Designing a minibinder against a LexA repressor DNA-binding domain-containing protein

Target, from the Terrabacteria group: MDLEQQILKVLRGMSADARPPTFGDLARRFGVTAALVAHSAQRMVEKGVAQPSMVEIQGVQKMHGLLPQPPKPVVPEPSPAVVEN

Starting binder: SLAAELNALRRFYRSLERALPRVQRQLRRARRRARREGLTRKVARLLRRTEDAYGEVKGNMIFTPFYIRVVKRRIRADAAAGRGSPEAIAALN

In silico complex, binder last:
């Protein structure tokens, strides 16, 4: 599973009120450099599967983080009318 | 606001520029210590912390110019759609 898919799985599985993971959090989790995470994050944002975020650490320090992109709304198919004579 | 976000990203990038030489020195020192003393538990922890700090600075320096471009595109798109704010447009400069 490539790094982008691993990151996406984390974003999709996190609680809606969880703090977005920082690049450092993801790098430690997957045993890679934060630079590699940053390159992957850029590609994910360009593809529209993730959003960038600024995360406050300890109330004062801002760091880059990621949020999932919400799924596109599914255009509801019109229900076929049930024709009952 | 988008203007506030853009200005925060610019300040963040300047702070990364200031931090880079410090984390580079810390990493070099930790690596020299590991070569002299070996990877005791204390030295290995120090090396991991300094490698992580350096990697975070580098990763954030890669991403910030990209994020600035994203915000600028949104400001320009809002302006083109008649939703622009004077504050956000001024912040482009």
């Amino acid at each position: 599973m490539d790094l982008e898919q691993q990151i996406l799985k984390v974003l999709r599985g996190m609680s809606a009120d969880a703090r977005p993971p920082t690049f450092g959090d993801l790098a430690r989790r997957f045993g890679v450099t934060a630079a590699l995470v940053a390159h992957s994050a850029q590609r994910m944002v360009e593809k529209g599967v993730a959003q960038p975020s600024m995360v406050e650490i300890q109330g004062v320090q801002k760091m880059h983080g990621l949020l999932p992109q919400p799924p596109k709304p599914v255009v509801p198919e019109p229900s076929p009318a049930v024709v009952e004579n | 606001s988008l203007a506030a976000e853009l200005n925060a990203l610019r300040r963040f990038y300047r702070s990364l520029e200031r931090a880079l030489p410090r984390v580079q020195r810390q990493l070099r020192r930790a690596r020299r210590r590991a070569r002299r003393e070996g990877l005791t538990r204390k030295v290995a922890r120090l090396l991991r912390r300094t490698e992580d700090a350096y990697g975070e600075v580098k990763g954030n320096m890669i991403f910030t110019p990209f994020y600035i471009r994203v915000v600028k595109r949104r400001i320009r798109a809002d302006a083109a759609a008649g939703r622009g704010s004077p504050e956000a447009i001024a912040a482009l400069n």

The target site combines helical residues (including F23, D25, A34, Q42, V45 and E46), strand residues (including P52, M54, M63 and H64) and loop residues such as T22. The binder meets it mainly through helix 2, where all mutations lie unless noted. All structures and outcomes here are computed predictions, plausible but never checked by measurement.

What happens when the starting binder takes F12M (helix 1) and F63I?

Result: The variant falls far behind in the prediction, with no reliable placement. Binder F12 originally lies against target M54, K62, M63 and H64, and binder F63 among target F23, A41, Q42, P52 and H64. Smaller side chains may underfill these spaces.

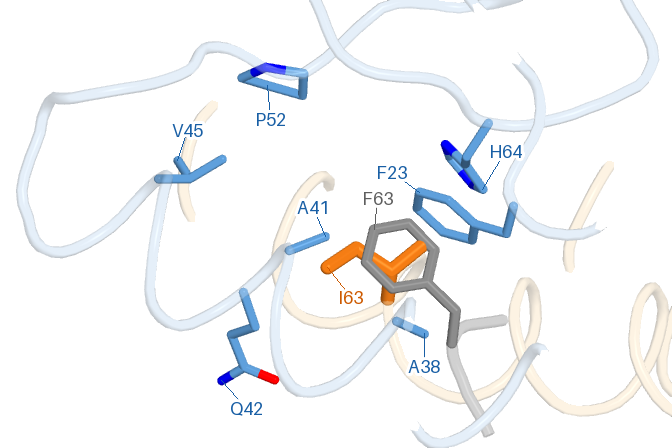
F63I near target F23, Q42 and H64, with the old side chain gray, the new one orange and target residues blue. These views use one predicted model apiece and draw its polar contacts as dashes; a bond that most other predictions lack is treated as absent in the text.

How do L9I (helix 1) and F66E fare?

Result: The modelled interaction gets weaker. Binder I9 keeps the contact with target M54. Binder E66 still meets target Q42, V45 and E46, but puts a negative charge beside E46, probably causing repulsion.

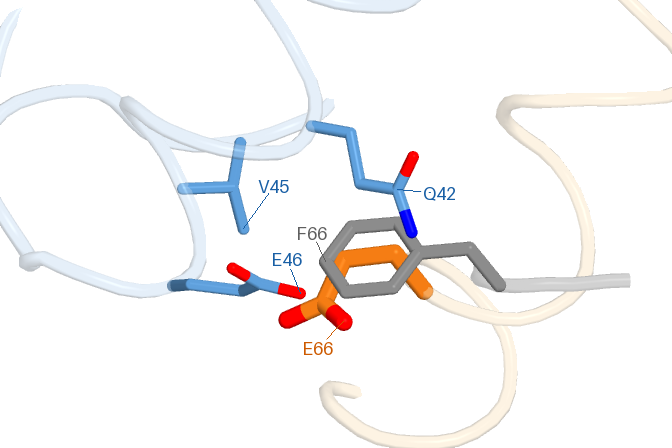
F66E with target Q42, V45 and E46.

What follows from Q24R (helix 1) and D52K?

Result: The pair comes out ahead in the prediction and becomes the current lead. Binder position 24 makes no lasting target contact either way. Binder D52 only grazes target R28, whereas K52 forms a salt bridge with target D25, the likeliest source of the gain. Binder E56 also gains a hydrogen bond to target T22, while binder Y67 loses one to the target P52 backbone.

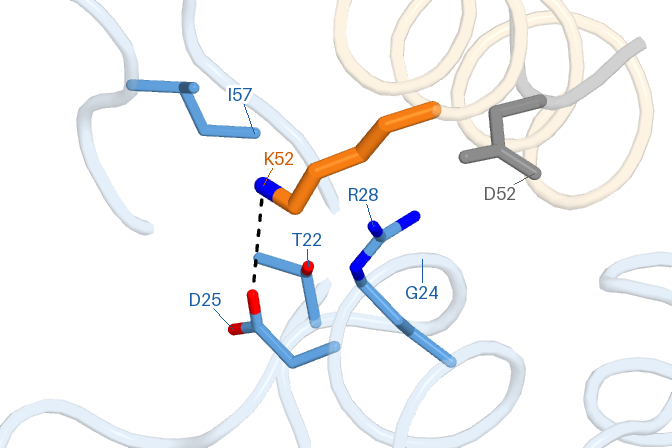
D52K near target G24, D25 and R28.

What do F66R and Y67V do to the current lead?

Result: They are computed to be highly unfavorable, leaving no dependable pose. In the lead, binder F66 covers target Q42, V45 and E46, and binder Y67 touches target P52. Arginine could complement E46, but losing both rings may cost too much packing.

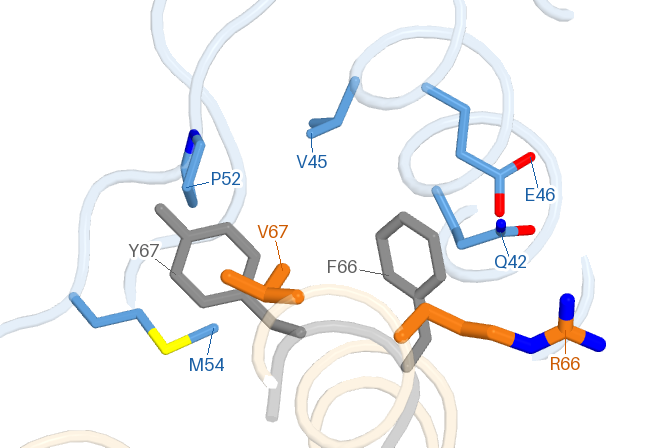
F66R and Y67V near target V45, E46 and P52.

How does the lead respond to G59A and A81S?

Result: The modelled interaction gets stronger, and both mutations join the current lead. Binder G59 only brushes the target, while A59 rests against target F23 and A34. Its methyl group plausibly fills a small gap, and alanine also suits a helix. Binder position 81 has no steady contact before or after.

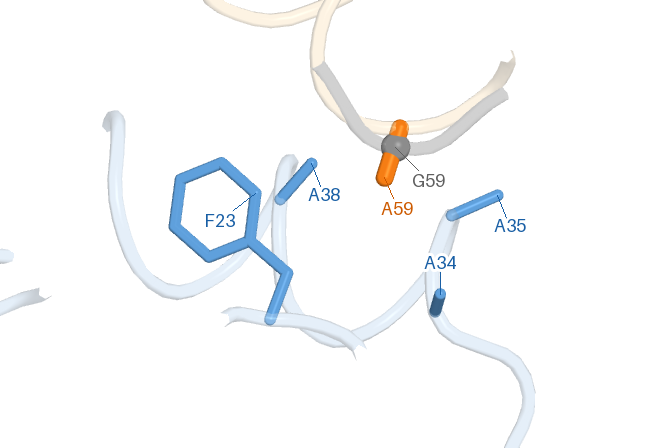
G59A near target F23, A34 and A38.

What is the effect of E56K with Y67L?

Result: The modelled interaction gets much weaker. Binder E56 hydrogen-bonds to target T22 and the G24 backbone, but K56 keeps only a contact with target M63. Binder L67 retains target P52 and loses V45. Removing the like charge near target D25 apparently cannot offset these losses.

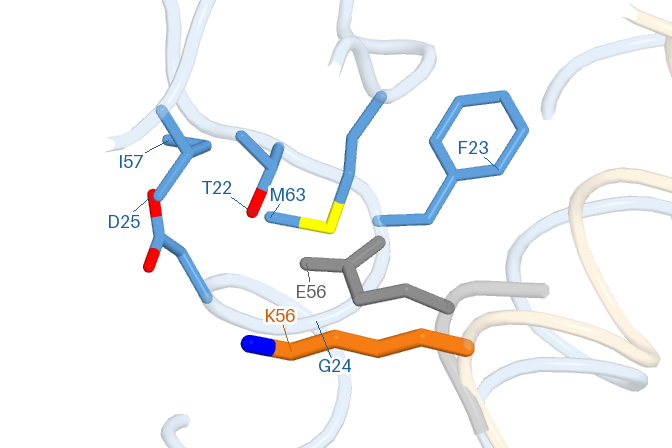
E56K near target T22, G24, D25 and M63.

Where do F12E (helix 1) and A59E leave the design?

Result: It lands far behind in the prediction, without a trustworthy pose. Binder F12 contacts target M54, M63 and H64 in the lead, and binder A59 contacts target F23 and A34. Burying a charge in either largely nonpolar spot is probably costly.

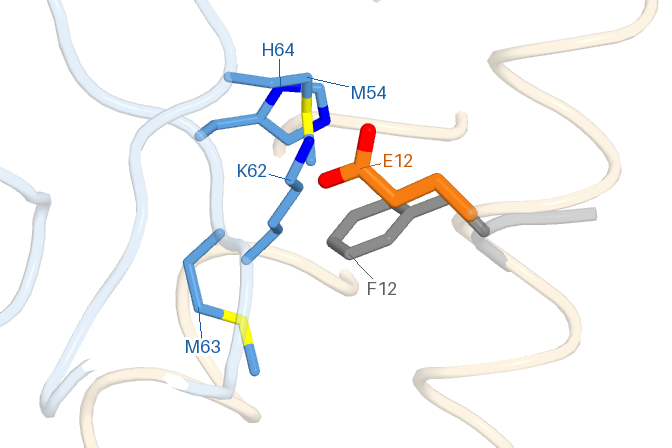
F12E, laid onto the earlier pose, near target M54, M63 and H64.

What about R49D with E56T?

Result: This pair is computed to be very unfavorable, and its placement is uncertain. Binder R49 merely skims target Q58, so the likelier problem is that threonine is too short to replace binder E56's hydrogen bonds to target T22 and G24.

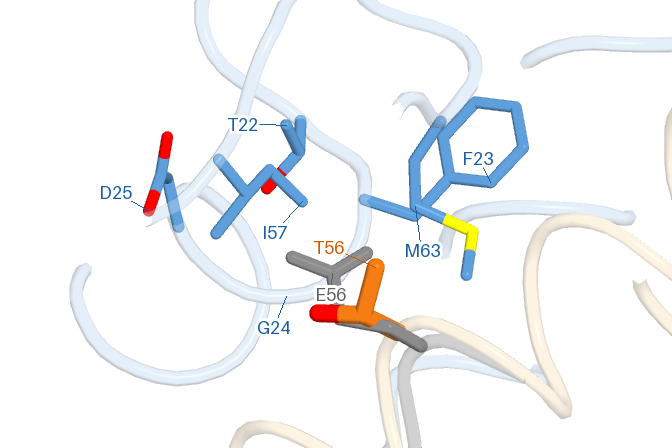
E56T, laid onto the earlier pose, near target T22, G24 and D25.

How do E56L and V57A compare with the lead?

Result: They come out behind in the prediction. Binder L56 cannot hydrogen-bond through its side chain and only grazes target G24, A34 and M63. Binder A57 gives up faint contacts with target Q61 and M63. The missing hydrogen bonds probably matter more.

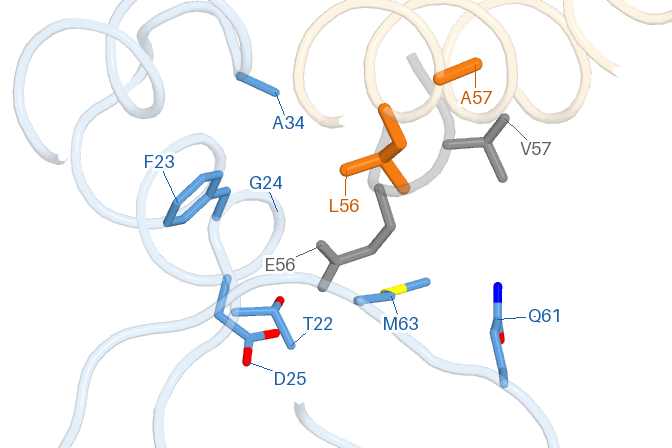
E56L and V57A near target T22, G24, Q61 and M63.

What comes of G55A and F66H?

Result: The modelled interaction becomes far weaker, with no convincing pose. Binder G55 lies just within reach of target A34. At binder position 66, the smaller, more polar histidine may cover target V45 poorly, though either mutation could be responsible.

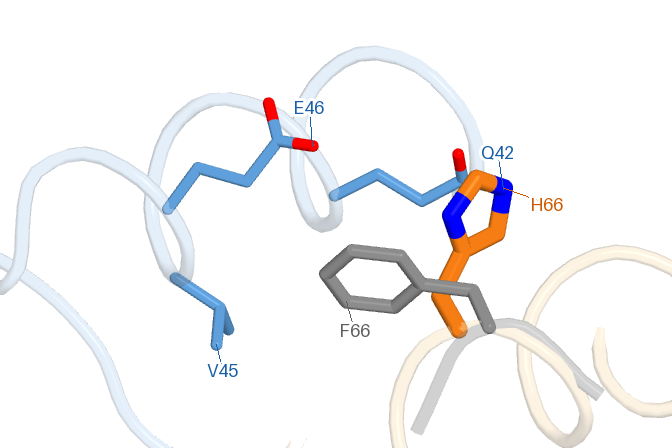
F66H, laid onto the earlier pose, with target Q42, V45 and E46.

What changes with G55L and N60Y?

Result: The combination is computed to be unfavorable. Binder L55, like glycine, hardly meets target A34. Binder Y60 keeps N60's contacts with target F23, M63 and H64, including the H64 backbone hydrogen bond, and adds one to the F23 backbone. However, binder F12 loses target M54 and H64, suggesting that the added bulk disturbs neighboring packing.

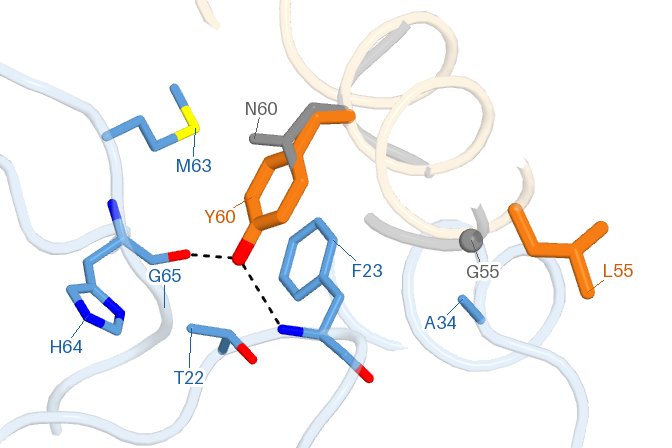
N60Y and G55L near target F23, A34, M63 and H64.

How does the design do with F66M and Y67F?

Result: It trails far behind in the prediction and cannot be placed reliably. Methionine may be a poor substitute for binder F66's flat ring over target Q42, V45 and E46. Binder Y67 loses only its hydroxyl, which has no hydrogen bond to the target in the lead, so the contacts do not explain a drop this large.

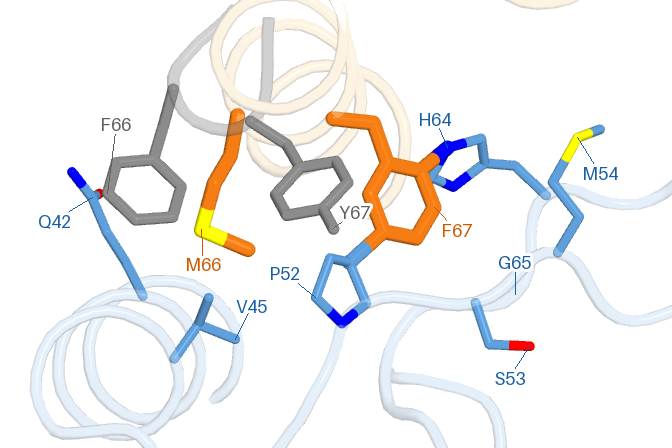
Y67F and F66M near target Q42, V45 and P52.

What do R49M and N60S bring?

Result: The modelled interaction weakens, and the pose shifts. Binder M49 loses a marginal contact with target Q58. Binder S60 only brushes target H64, giving up N60's backbone hydrogen bond and its contacts with target F23 and M63. Binder E56 also loses its bond to target T22, so N60 may help hold the helix in position.

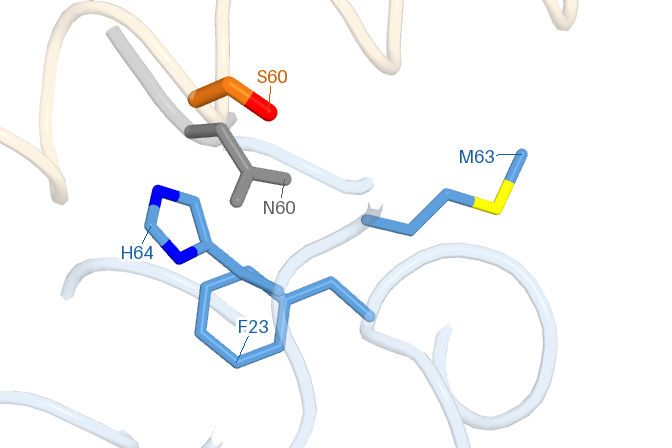
N60S with target F23, M63 and H64.

How do F63Y and F66W affect the interface?

Result: They are computed to be strongly unfavorable, even though binder W66 keeps F66's partners and adds a hydrogen bond to target E46. Binder Y63 loses target V45 and P52, and binder Y67 also loses V45. The enlarged rings may fit this nonpolar patch less well.

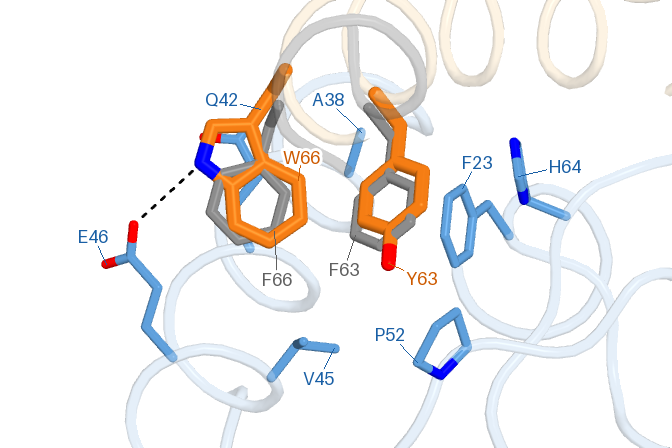
F63Y and F66W near target F23, V45, E46 and P52.

What is the outcome of E56V with I62M?

Result: The modelled interaction is much weaker, and no credible pose emerges. Valine cannot make binder E56's hydrogen bonds to target T22 and G24. Methionine may also alter binder I62's fit against target A35 and A38.

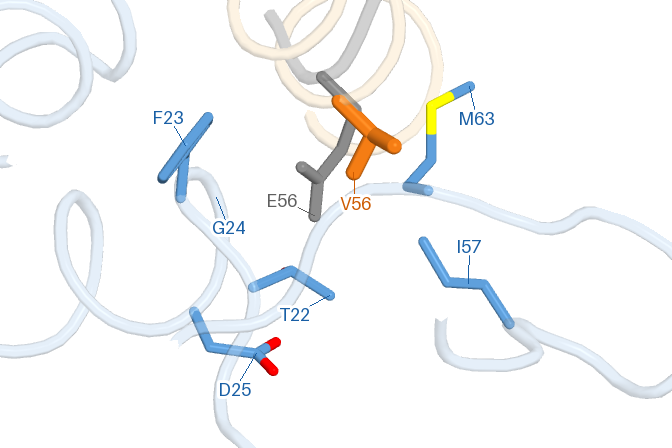
E56V, laid onto the earlier pose, near target T22, G24 and M63.

Where do V57E and Y67D stand against the lead?

Result: They finish far behind in the prediction, with the pose unresolved. Binder V57 has only slight contact with target Q61 and M63. Aspartate at binder position 67 replaces a ring lying on target V45 and P52 with a short, charged group, probably a poor match for nonpolar partners.

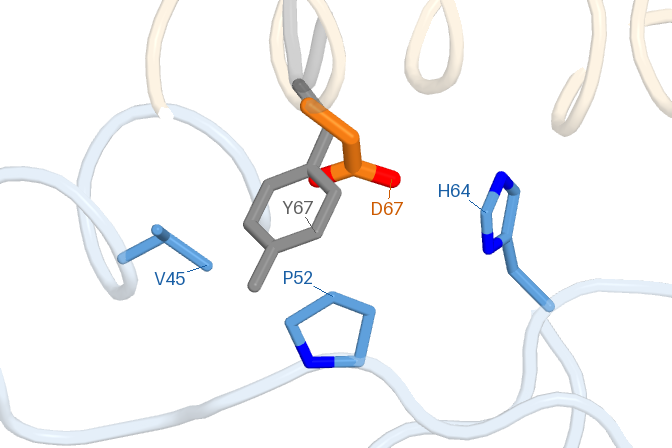
Y67D, laid onto the earlier pose, with target V45, P52 and H64.

What results from N60T and F63K?

Result: The pair is computed to be severely unfavorable, yielding no reliable complex. Threonine may not reach the target H64 backbone as binder N60 does. Lysine would put a charge where binder F63 nestles among target F23, A41, V45 and P52.

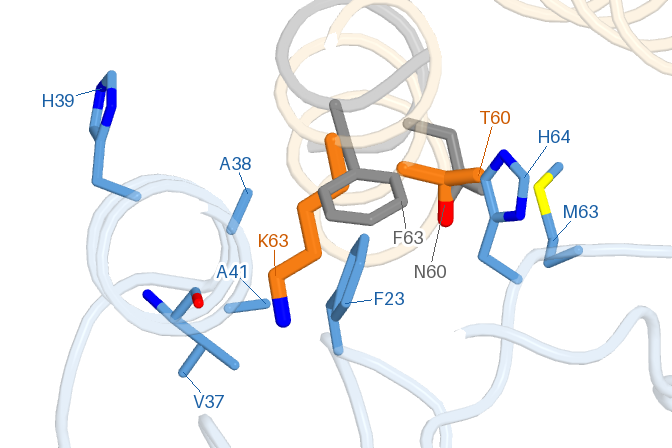
F63K and N60T, laid onto the earlier pose, near target F23, A41 and H64.

The best design overall carries Q24R, D52K, G59A and A81S. It comes out far ahead of the start in the prediction, with a confidently modelled interface.

Final binder: SLAAELNALRRFYRSLERALPRVRRQLRRARRRARREGLTRKVARLLRRTEKAYGEVKANMIFTPFYIRVVKRRIRADAASGRGSPEAIAALN

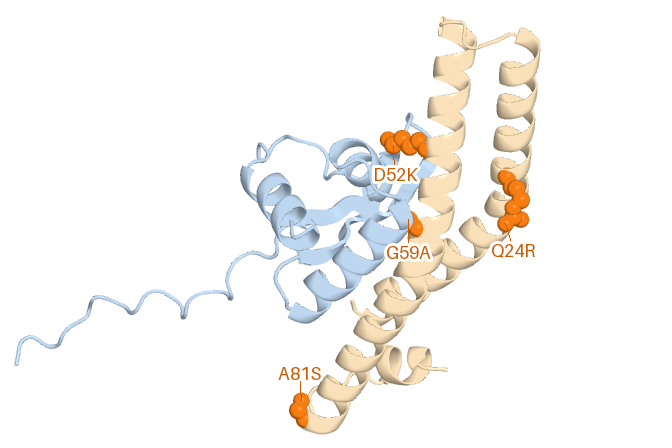
The final complex, with the target pale blue, the binder pale orange and side chains that differ from the start as orange spheres.

Because mutations come in pairs, each position's role is an inference. The predictions favor an aromatic core on the binder: F12 against target M54, M63 and H64, F63 between target F23 and P52, and F66 and Y67 around target V45. Beside it, they favor a small nonpolar A59 against target F23 and A34, and retain binder I62 against target A35 and A38.

For polar contacts, the predictions favor binder K52 opposite target D25, binder E56 bonding to target T22 and the G24 backbone, and binder N60 bonding to the target H64 backbone. Binder T64, never varied, also hydrogen-bonds to H64. They weigh against charges in the nonpolar patches, an acid beside target E46, replacing binder E56, and shrinking or enlarging the core rings, even when a larger side chain adds a hydrogen bond.